# Refining a minibinder against sigma-24, swap by swap

The target was RNA polymerase subunit sigma-24 from Lewinellaceae, one of the sigma factors that direct bacterial RNA polymerase to promoters. The site was a helical surface bearing hydrophobic, polar and charged side chains.

Target sequence: MAATSSPENLPPPPSLSDAALAQEINAGNERLLGELYNRYAGKIYYKCLGMMKDAGVAQDMAHDVFIKVSLNLHRYQGTADLSFWIYAITYNHCIAQLKKDKRLRFGPIDENADREDEGDIELEAKVISDLRLTQLKRVLQQLRPDEAILLTMRYQDGMSVKQIAAILKLGESAVKMRLKRGRSHLAKLMNDLDDE

Starting binder, 81 residues: ESPPSPLVRRVVRILAEILKELLSSKFHNINSGFIFKKIVKQVLKFLYENTDMSKEEVKKALIKLFEESGFYDKFKDFLDL

Predicted structure:
Amino acid sequence: MAATSSPENLPPPPSLSDAALAQEINAGNERLLGELYNRYAGKIYYKCLGMMKDAGVAQDMAHDVFIKVSLNLHRYQGTADLSFWIYAITYNHCIAQLKKDKRLRFGPIDENADREDEGDIELEAKVISDLRLTQLKRVLQQLRPDEAILLTMRYQDGMSVKQIAAILKLGESAVKMRLKRGRSHLAKLMNDLDDE
Amino acid sequence: ESPPSPLVRRVVRILAEILKELLSSKFHNINSGFIFKKIVKQVLKFLYENTDMSKEEVKKALIKLFEESGFYDKFKDFLDL
Repeated sequence: MAATSSPENLPPPPSLSDAALAQEINAGNERLLGELYNRYAGKIYYKCLGMMKDAGVAQDMAHDVFIKVSLNLHRYQGTADLSFWIYAITYNHCIAQLKKDKRLRFGPIDENADREDEGDIELEAKVISDLRLTQLKRVLQQLRPDEAILLTMRYQDGMSVKQIAAILKLGESAVKMRLKRGRSHLAKLMNDLDDE
Repeated sequence: ESPPSPLVRRVVRILAEILKELLSSKFHNINSGFIFKKIVKQVLKFLYENTDMSKEEVKKALIKLFEESGFYDKFKDFLDL
């Protein structure tokens, strides 16, 4: 006798907001950690892959991050989106590893980068907003890790300068200047790709 | 003196759910010993930082969880602390 349950007869599960999901897990419904994993495991993995540039290492880092998220979810206060909280843990974990491997430093700010043409700023912002996944992948291979991390946090993840400063333990002015330099370098790389 | 704190009981339940996700069929071909070692290390650190449990109390709680879940034989070599 075959089971008659089919996927079309099951209603989709109610979609909890991320905040409601975290609240339910923290209230004792730990079975919902599977749903948290389903929402975030891929996102965490691809952030780790972008930083670590090695699939095996990225998988190991993503497992570490999910364990950290799960154990520390009670510390999520709901004042920011859960995604930003999870991504903060992700960035902190991967950045610590990159520093340990001597693959990341936040170097001095170039004094010449303080002088910017207004047109260059607007063009740089437009270039970043128009990036497609394929172009982004190619350009990220050519950026320094500190530049790629900052641009990803700001433009892909939508983090504010204040949030980025807190995660990277930099001053807000330093974040703004590094983003400005990163935008300029990205625009130069995009122009160089077009010439080739 | 008393039953494990509510935090310890919740951490044990969280671990059970993490293990179910990480040891599903997708992870059969991954080095499960390495994943278990990572989990034990992070759990010990977390409990040491957030409770006054001894190392032996934490180890006993983890053994009980893994026996109940059927993972003890895979995991016992990583509980040697």

All structures and effects on binding described here came from a prediction model, not from laboratory tests. Each design added swaps to the baseline, meaning the best binder so far. The first baseline was the starting binder, which the model could not place confidently on the target.

## 1. R13H and Q42G

The takeaway for R13H with Q42G: predicted binding deteriorated. The swaps removed an arginine from the binder's first helix and put glycine, which tends to destabilize helices, into its second. Neither version docked convincingly, so contacts could not explain the decline.

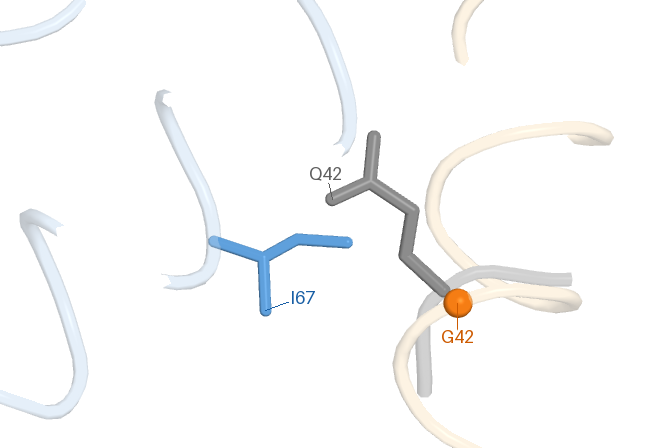
Q42G near target I67, with the old binder laid onto the new pose; in close-ups the old side chain is gray, the new one orange and target residues blue. Each close-up shows one of several predicted models, with close polar atoms joined by dashes; some don't hold up in repeat predictions, and the text doesn't count them.

## 2. E21I and F46Y

The call for E21I with F46Y: predicted binding was sharply up. A defined pose emerged, with I21 of the first helix nestled against target L33, G34, Y37 and F66, a largely nonpolar patch that plausibly suited isoleucine better than charged glutamate. On the second helix, Y46 lay against target L71, N72 and H74 and hydrogen-bonded to H74, which phenylalanine has no hydroxyl to do. The credit could not be divided, and both swaps entered the baseline.

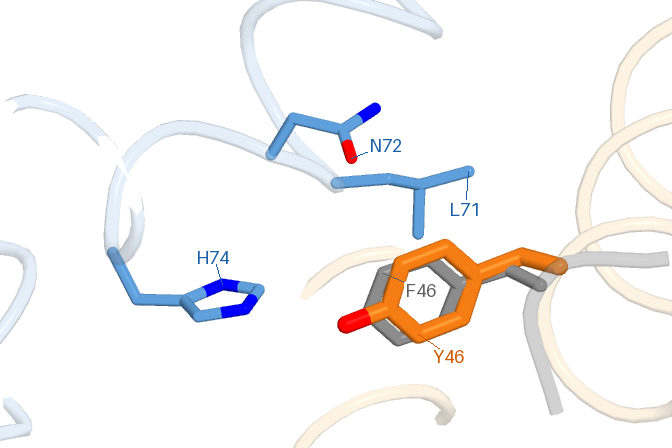
F46Y beside target L71, N72 and H74.

## 3. R10L and I14V

Flagging R10L with I14V: probably looser than the baseline in the prediction. In the first helix, R10 had only grazed target E30, L71 and H74, and leucine grazed E30 and H74. V14 kept isoleucine's contacts with target L33 and S70, while binder Y46 stopped resting against H74. Losing a positive charge near E30, or some bulk at position 14, may have mattered.

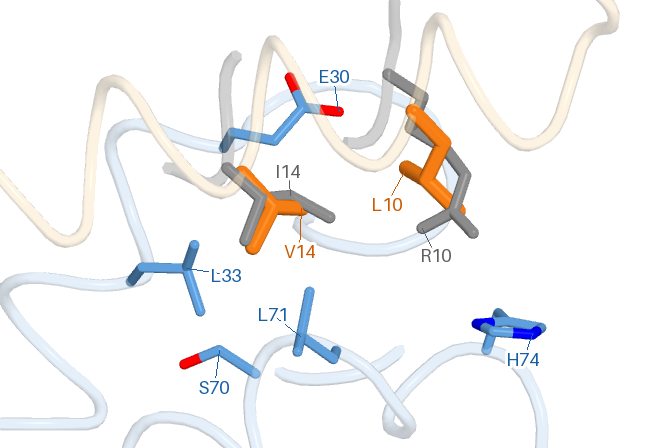
I14V and R10L with target E30, L33, S70, L71 and H74.

## 4. R13E and Y46Q

The R13E and Y46Q variant looked, in the model, like a much worse binder than the baseline. R13 had formed a salt bridge with target E30, and glutamate put a like charge there instead. Q46 retained target L71 but lost N72 and H74, hydrogen bond included.

Binder R10 took up a salt bridge with E30, among other gains, but second-helix residues Q42, V43 and N50 lost interactions. Charge repulsion and the missing ring were both plausible causes.

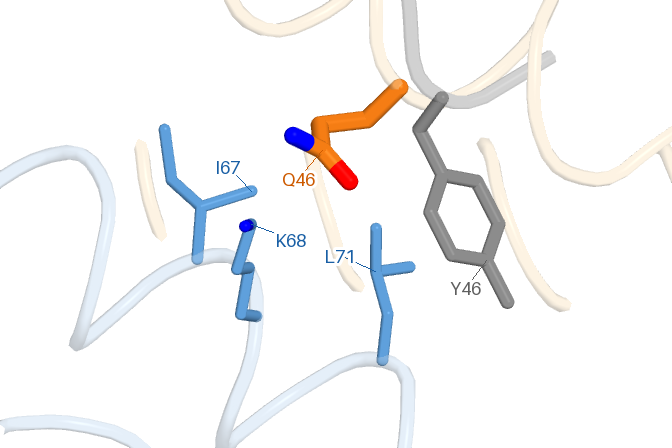
Y46Q with target I67, K68 and L71, the old binder laid onto the new pose.

## 5. I14N and N29S

Given I14N and N29S, the model expected diminished binding. I14 had touched target L33 and S70, whereas asparagine reached only L33, which binder E17 now also met. Loop position 29 had no lasting target contact in either form. A polar amide against leucine therefore seemed the likelier culprit.

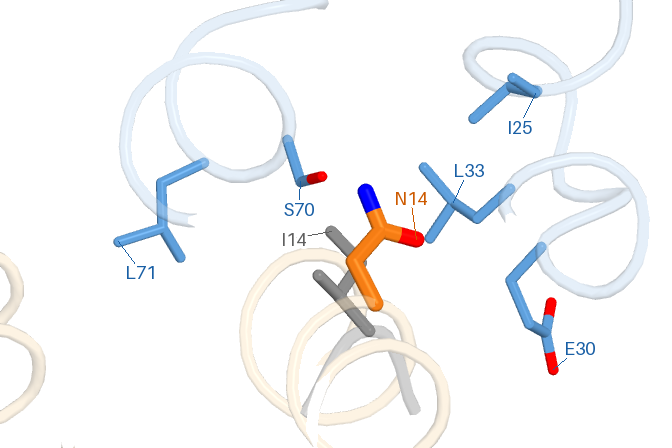
I14N with target I25, E30, L33, S70 and L71.

## 6. E17D and F27L

The takeaway for E17D with F27L: modelled binding deteriorated. E17, in the first helix, had lain along target E30 and R31. The shorter aspartate lost R31 and held its negative charge close to E30, probably an unfavorable pairing. In the loop, F27 had brushed target Y37 and Q59, and leucine brushed only Q59. Binder R13 and Y46 also lost packing against E30 and H74, respectively.

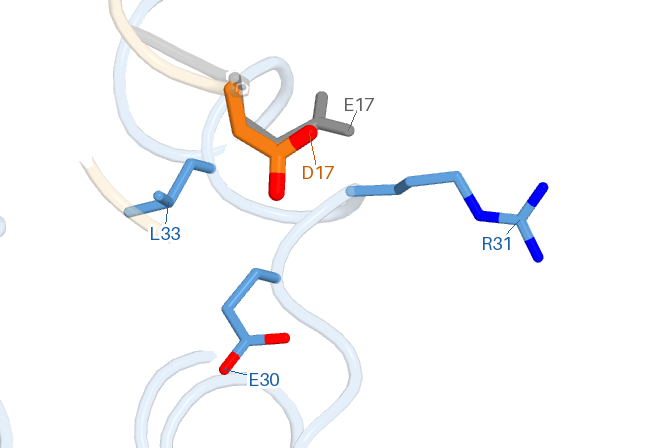
E17D with target E30, R31 and L33.

## 7. I21Y and Q42D

The call for I21Y with Q42D: predicted binding was far down. The model could no longer place the binder reliably. I21 had fitted against target L33, G34, Y37 and F66, where tyrosine may have been too large. Q42 had touched target I67 and hydrogen-bonded to both the side chain and backbone of D64, an acid likely to repel aspartate. Either swap could have done the damage.

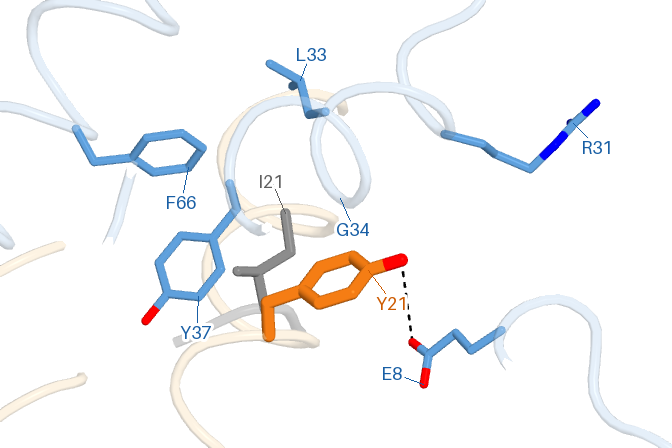
I21Y with target E8, R31, L33, G34, Y37 and F66.

## 8. R10W and E17W

Flagging R10W with E17W: probably much looser than the baseline, by the model's estimate. R10 had skimmed target E30, L71 and H74, and E17 had rested on E30 and R31. With tryptophans in their place, no trustworthy pose remained. Large, rigid rings may have fitted poorly along this charged edge.

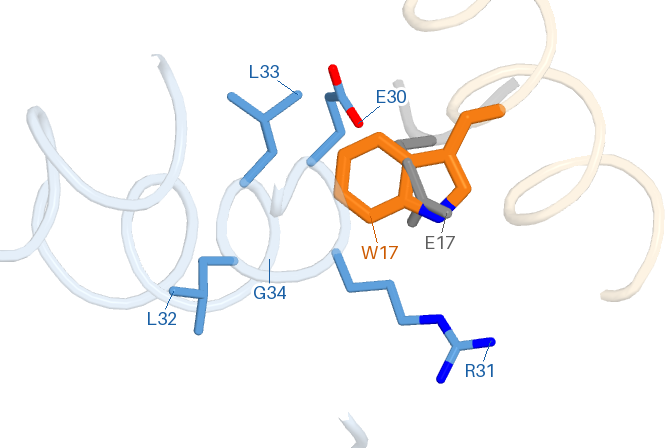
E17W with target E30, R31, L32, L33 and G34, the variant laid onto the earlier design's pose.

## 9. I39V and Q42H

The I39V and Q42H variant looked like a better predicted binder than the baseline. In the second helix, V39 preserved isoleucine's contact with target I67. H42 gave up glutamine's bond to the backbone of target D64 but still hydrogen-bonded to that residue, and its ring lay against D64, I67 and K68. Binder K38 also settled onto target H63 and I67.

Broader packing with a retained hydrogen bond could explain the gain, though neither swap was tested alone. Both were carried forward.

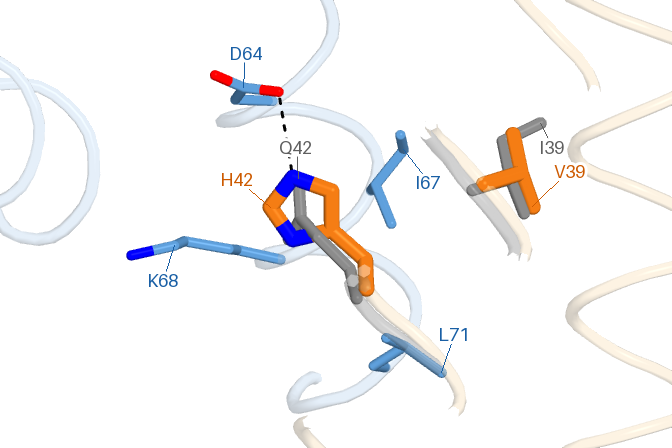
Q42H and I39V with target D64, I67, K68 and L71.

## 10. E17A and I18Y

Given E17A and I18Y, the model expected greatly diminished binding. A17 kept target E30 but lost R31. I18, in the first helix, had sat against target I67 and S70; tyrosine instead met Y37, F66 and I67 and hydrogen-bonded to H63.

Meanwhile binder I21 lost target F66, and binder L22 lost Y37 and I67. The ring seemed to have displaced its neighbors, a cost that new hydrogen bonds, including ones from binder R10 and Y46, did not offset.

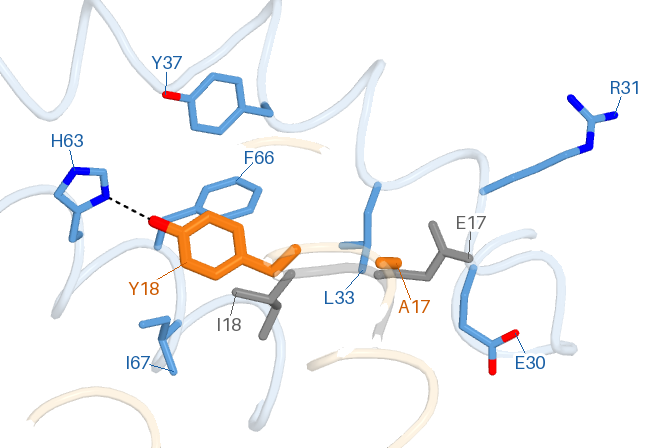
I18Y and E17A with target E30, R31, L33, Y37, H63, F66 and I67.

## 11. F27M and H42Y

The takeaway for F27M with H42Y: predicted binding held roughly steady. Y42 reproduced histidine's hydrogen bond to target D64 and its packing against D64, I67 and K68. M27 lost the contacts that F27 had by then made with target Q59 and H63, and binder K38 lost its salt bridge to D60. Those interactions appeared dispensable here. The baseline was retained.

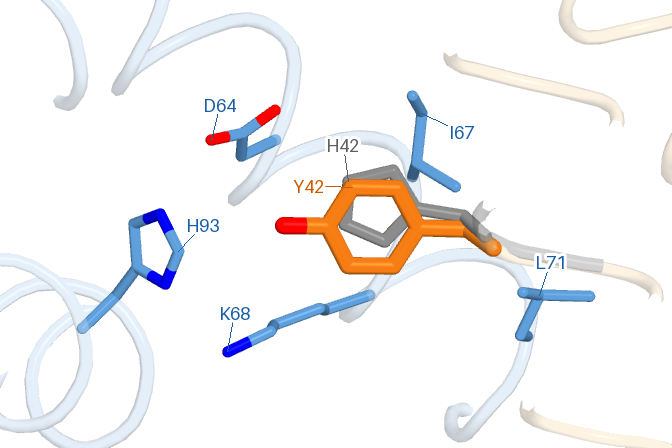
H42Y with target D64, I67, K68, L71 and H93.

## 12. I21Y and Y46N

The call for I21Y with Y46N: computed binding was steeply down. No dependable pose survived. The swaps replaced isoleucine at the target's L33, G34, Y37 and F66 patch and removed the tyrosine that touched L71 and hydrogen-bonded to H74. This second collapse with I21Y strengthened the suspicion of crowding, although the short asparagine could also have been responsible.

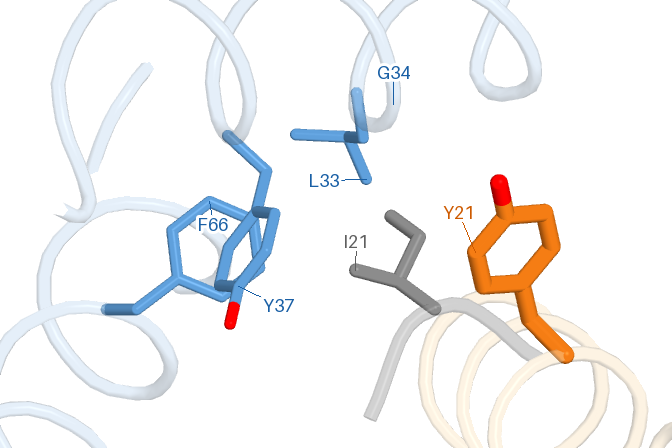
I21Y with target L33, G34, Y37 and F66, the variant laid onto the earlier design's pose.

## 13. I14L and H42Y

Flagging I14L with H42Y: probably indistinguishable from the baseline in predicted binding. L14 kept target L33 and traded S70 for E30, while Y42 again matched histidine's contacts. Binder L22 gained target F66 and binder S25 bonded to Y37, but binder I18 lost I67. Leucine apparently preserved the nonpolar bulk useful at position 14. Neither swap was kept.

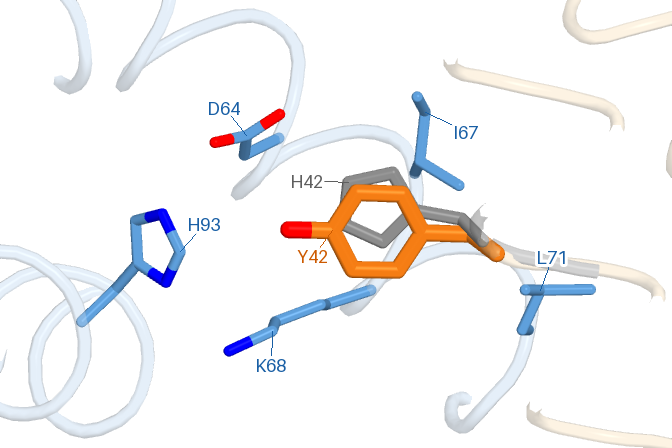
H42Y beside target D64, I67, K68, L71 and H93.

## 14. N50E and F71D

The N50E and F71D variant looked, by prediction, like a better binder than the baseline. On the second helix, N50 had hydrogen-bonded to target R75, and glutamate turned this into a salt bridge. Binder S25 also gained a hydrogen bond to target Y37.

Binder position 71, in the fourth helix, made no sustained target contact before or after. The new charge pair was thus the more direct explanation, though an indirect effect of F71D remained possible. Both swaps joined the baseline.

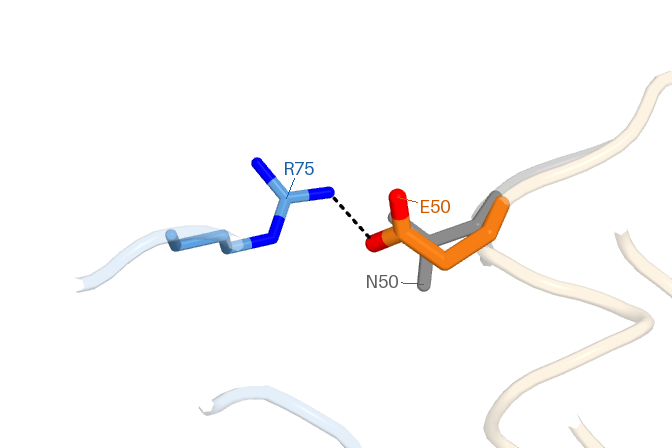
N50E beside target R75.

## 15. E17Y and Y46H

Given E17Y and Y46H, the model expected diminished binding. Y17 touched target E30 and R31 as glutamate had, although binder R13 lost its packing against E30. H46 still met target L71 but lost contact with H74, along with tyrosine's hydrogen bonds to H74 and the L71 backbone. The smaller ring probably lacked the necessary reach.

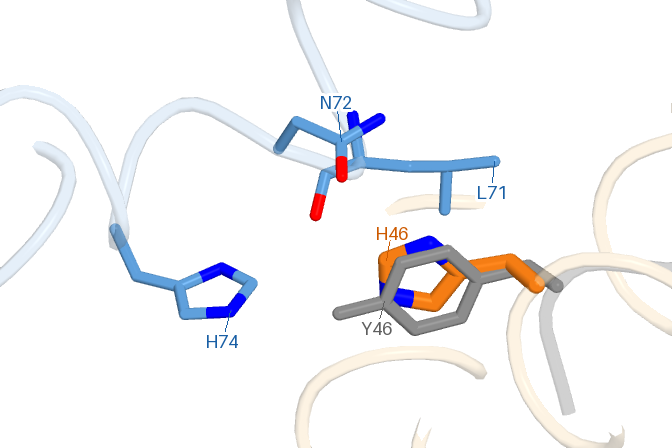
Y46H with target L71, N72 and H74.

## 16. R9E and E17V

The takeaway for R9E with E17V: predicted binding deteriorated. Position 9, in the first helix, had no persistent target contact with either charge. V17 kept target E30 but exchanged R31 for L33. Losing glutamate beside the positive R31 may have hurt, as might valine's weaker preference for helices or the charge reversal at position 9.

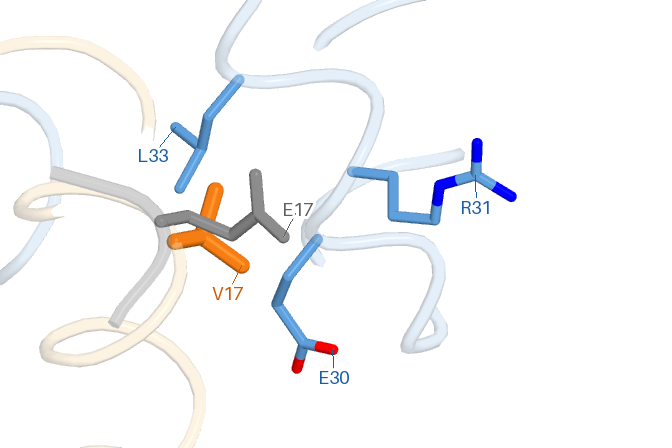
E17V with target E30, R31 and L33.

## 17. I18V and L22I

The call for I18V with L22I: modelled binding was essentially flat. In the first helix, V18 touched target F66 in place of I67 and S70. I22 kept leucine's contacts with target H63 and I67 but lost Y37, and binder K38 slipped off H63. Modest reshaping among aliphatic residues seemed tolerable, but the baseline stood.

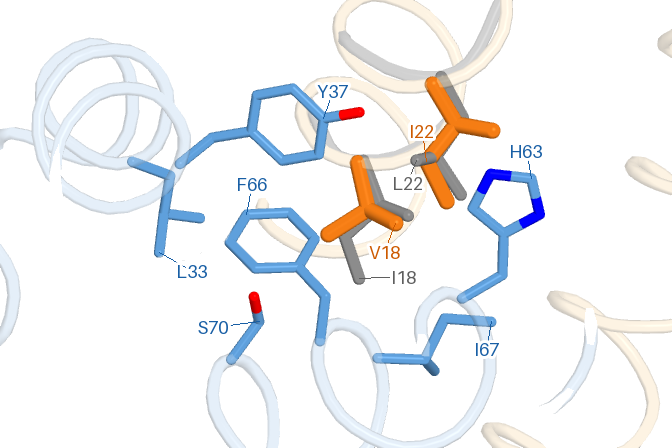
L22I and I18V with target L33, Y37, H63, F66, I67 and S70.

## What the predictions favored

The best binder was design 14, carrying E21I, I39V, Q42H, F46Y, N50E and F71D. It had a confident modelled interface and was predicted to bind far better than the start.

Final sequence: ESPPSPLVRRVVRILAEILKILLSSKFHNINSGFIFKKVVKHVLKYLYEETDMSKEEVKKALIKLFEESGDYDKFKDFLDL

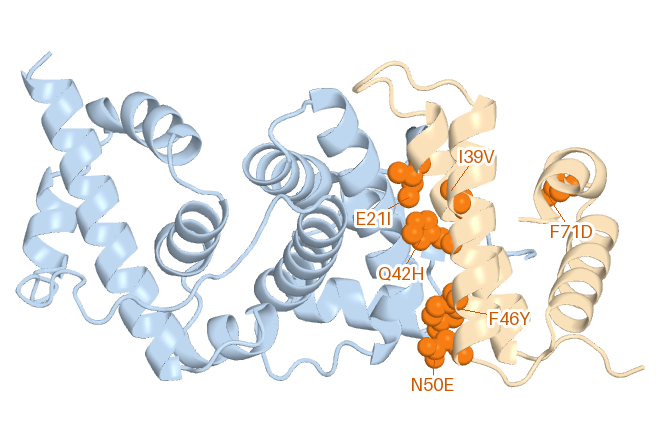
The whole final complex, with the target pale blue, the binder pale orange and side chains that differ from the start as orange spheres.

The predictions favored aliphatic side chains at binder positions 14, 18, 21 and 22, covering target L33, Y37, F66 and I67, with isoleucine at 21. Valines at binder positions 39 and 43 extended that coverage over target I67 and L71. The second helix did best with hydrogen-bonding rings: histidine or tyrosine at 42 for target D64, and tyrosine at 46 for L71 and H74.

Around this core, the preferred design matched charges, pairing binder R13 with target E30, K38 with D60 and D64, and E50 with R75. Binder R10 bonded to target H74 and S25 to Y37, while E17 lay beside R31; every design replacing E17 fared worse.

Because swaps always came in pairs, the warnings remained inferences. The predictions argued against bulky aromatics at binder positions 10, 17, 18 and 21, a small or polar residue at 14, smaller replacements for Y46, and acids directly facing target E30 or D64.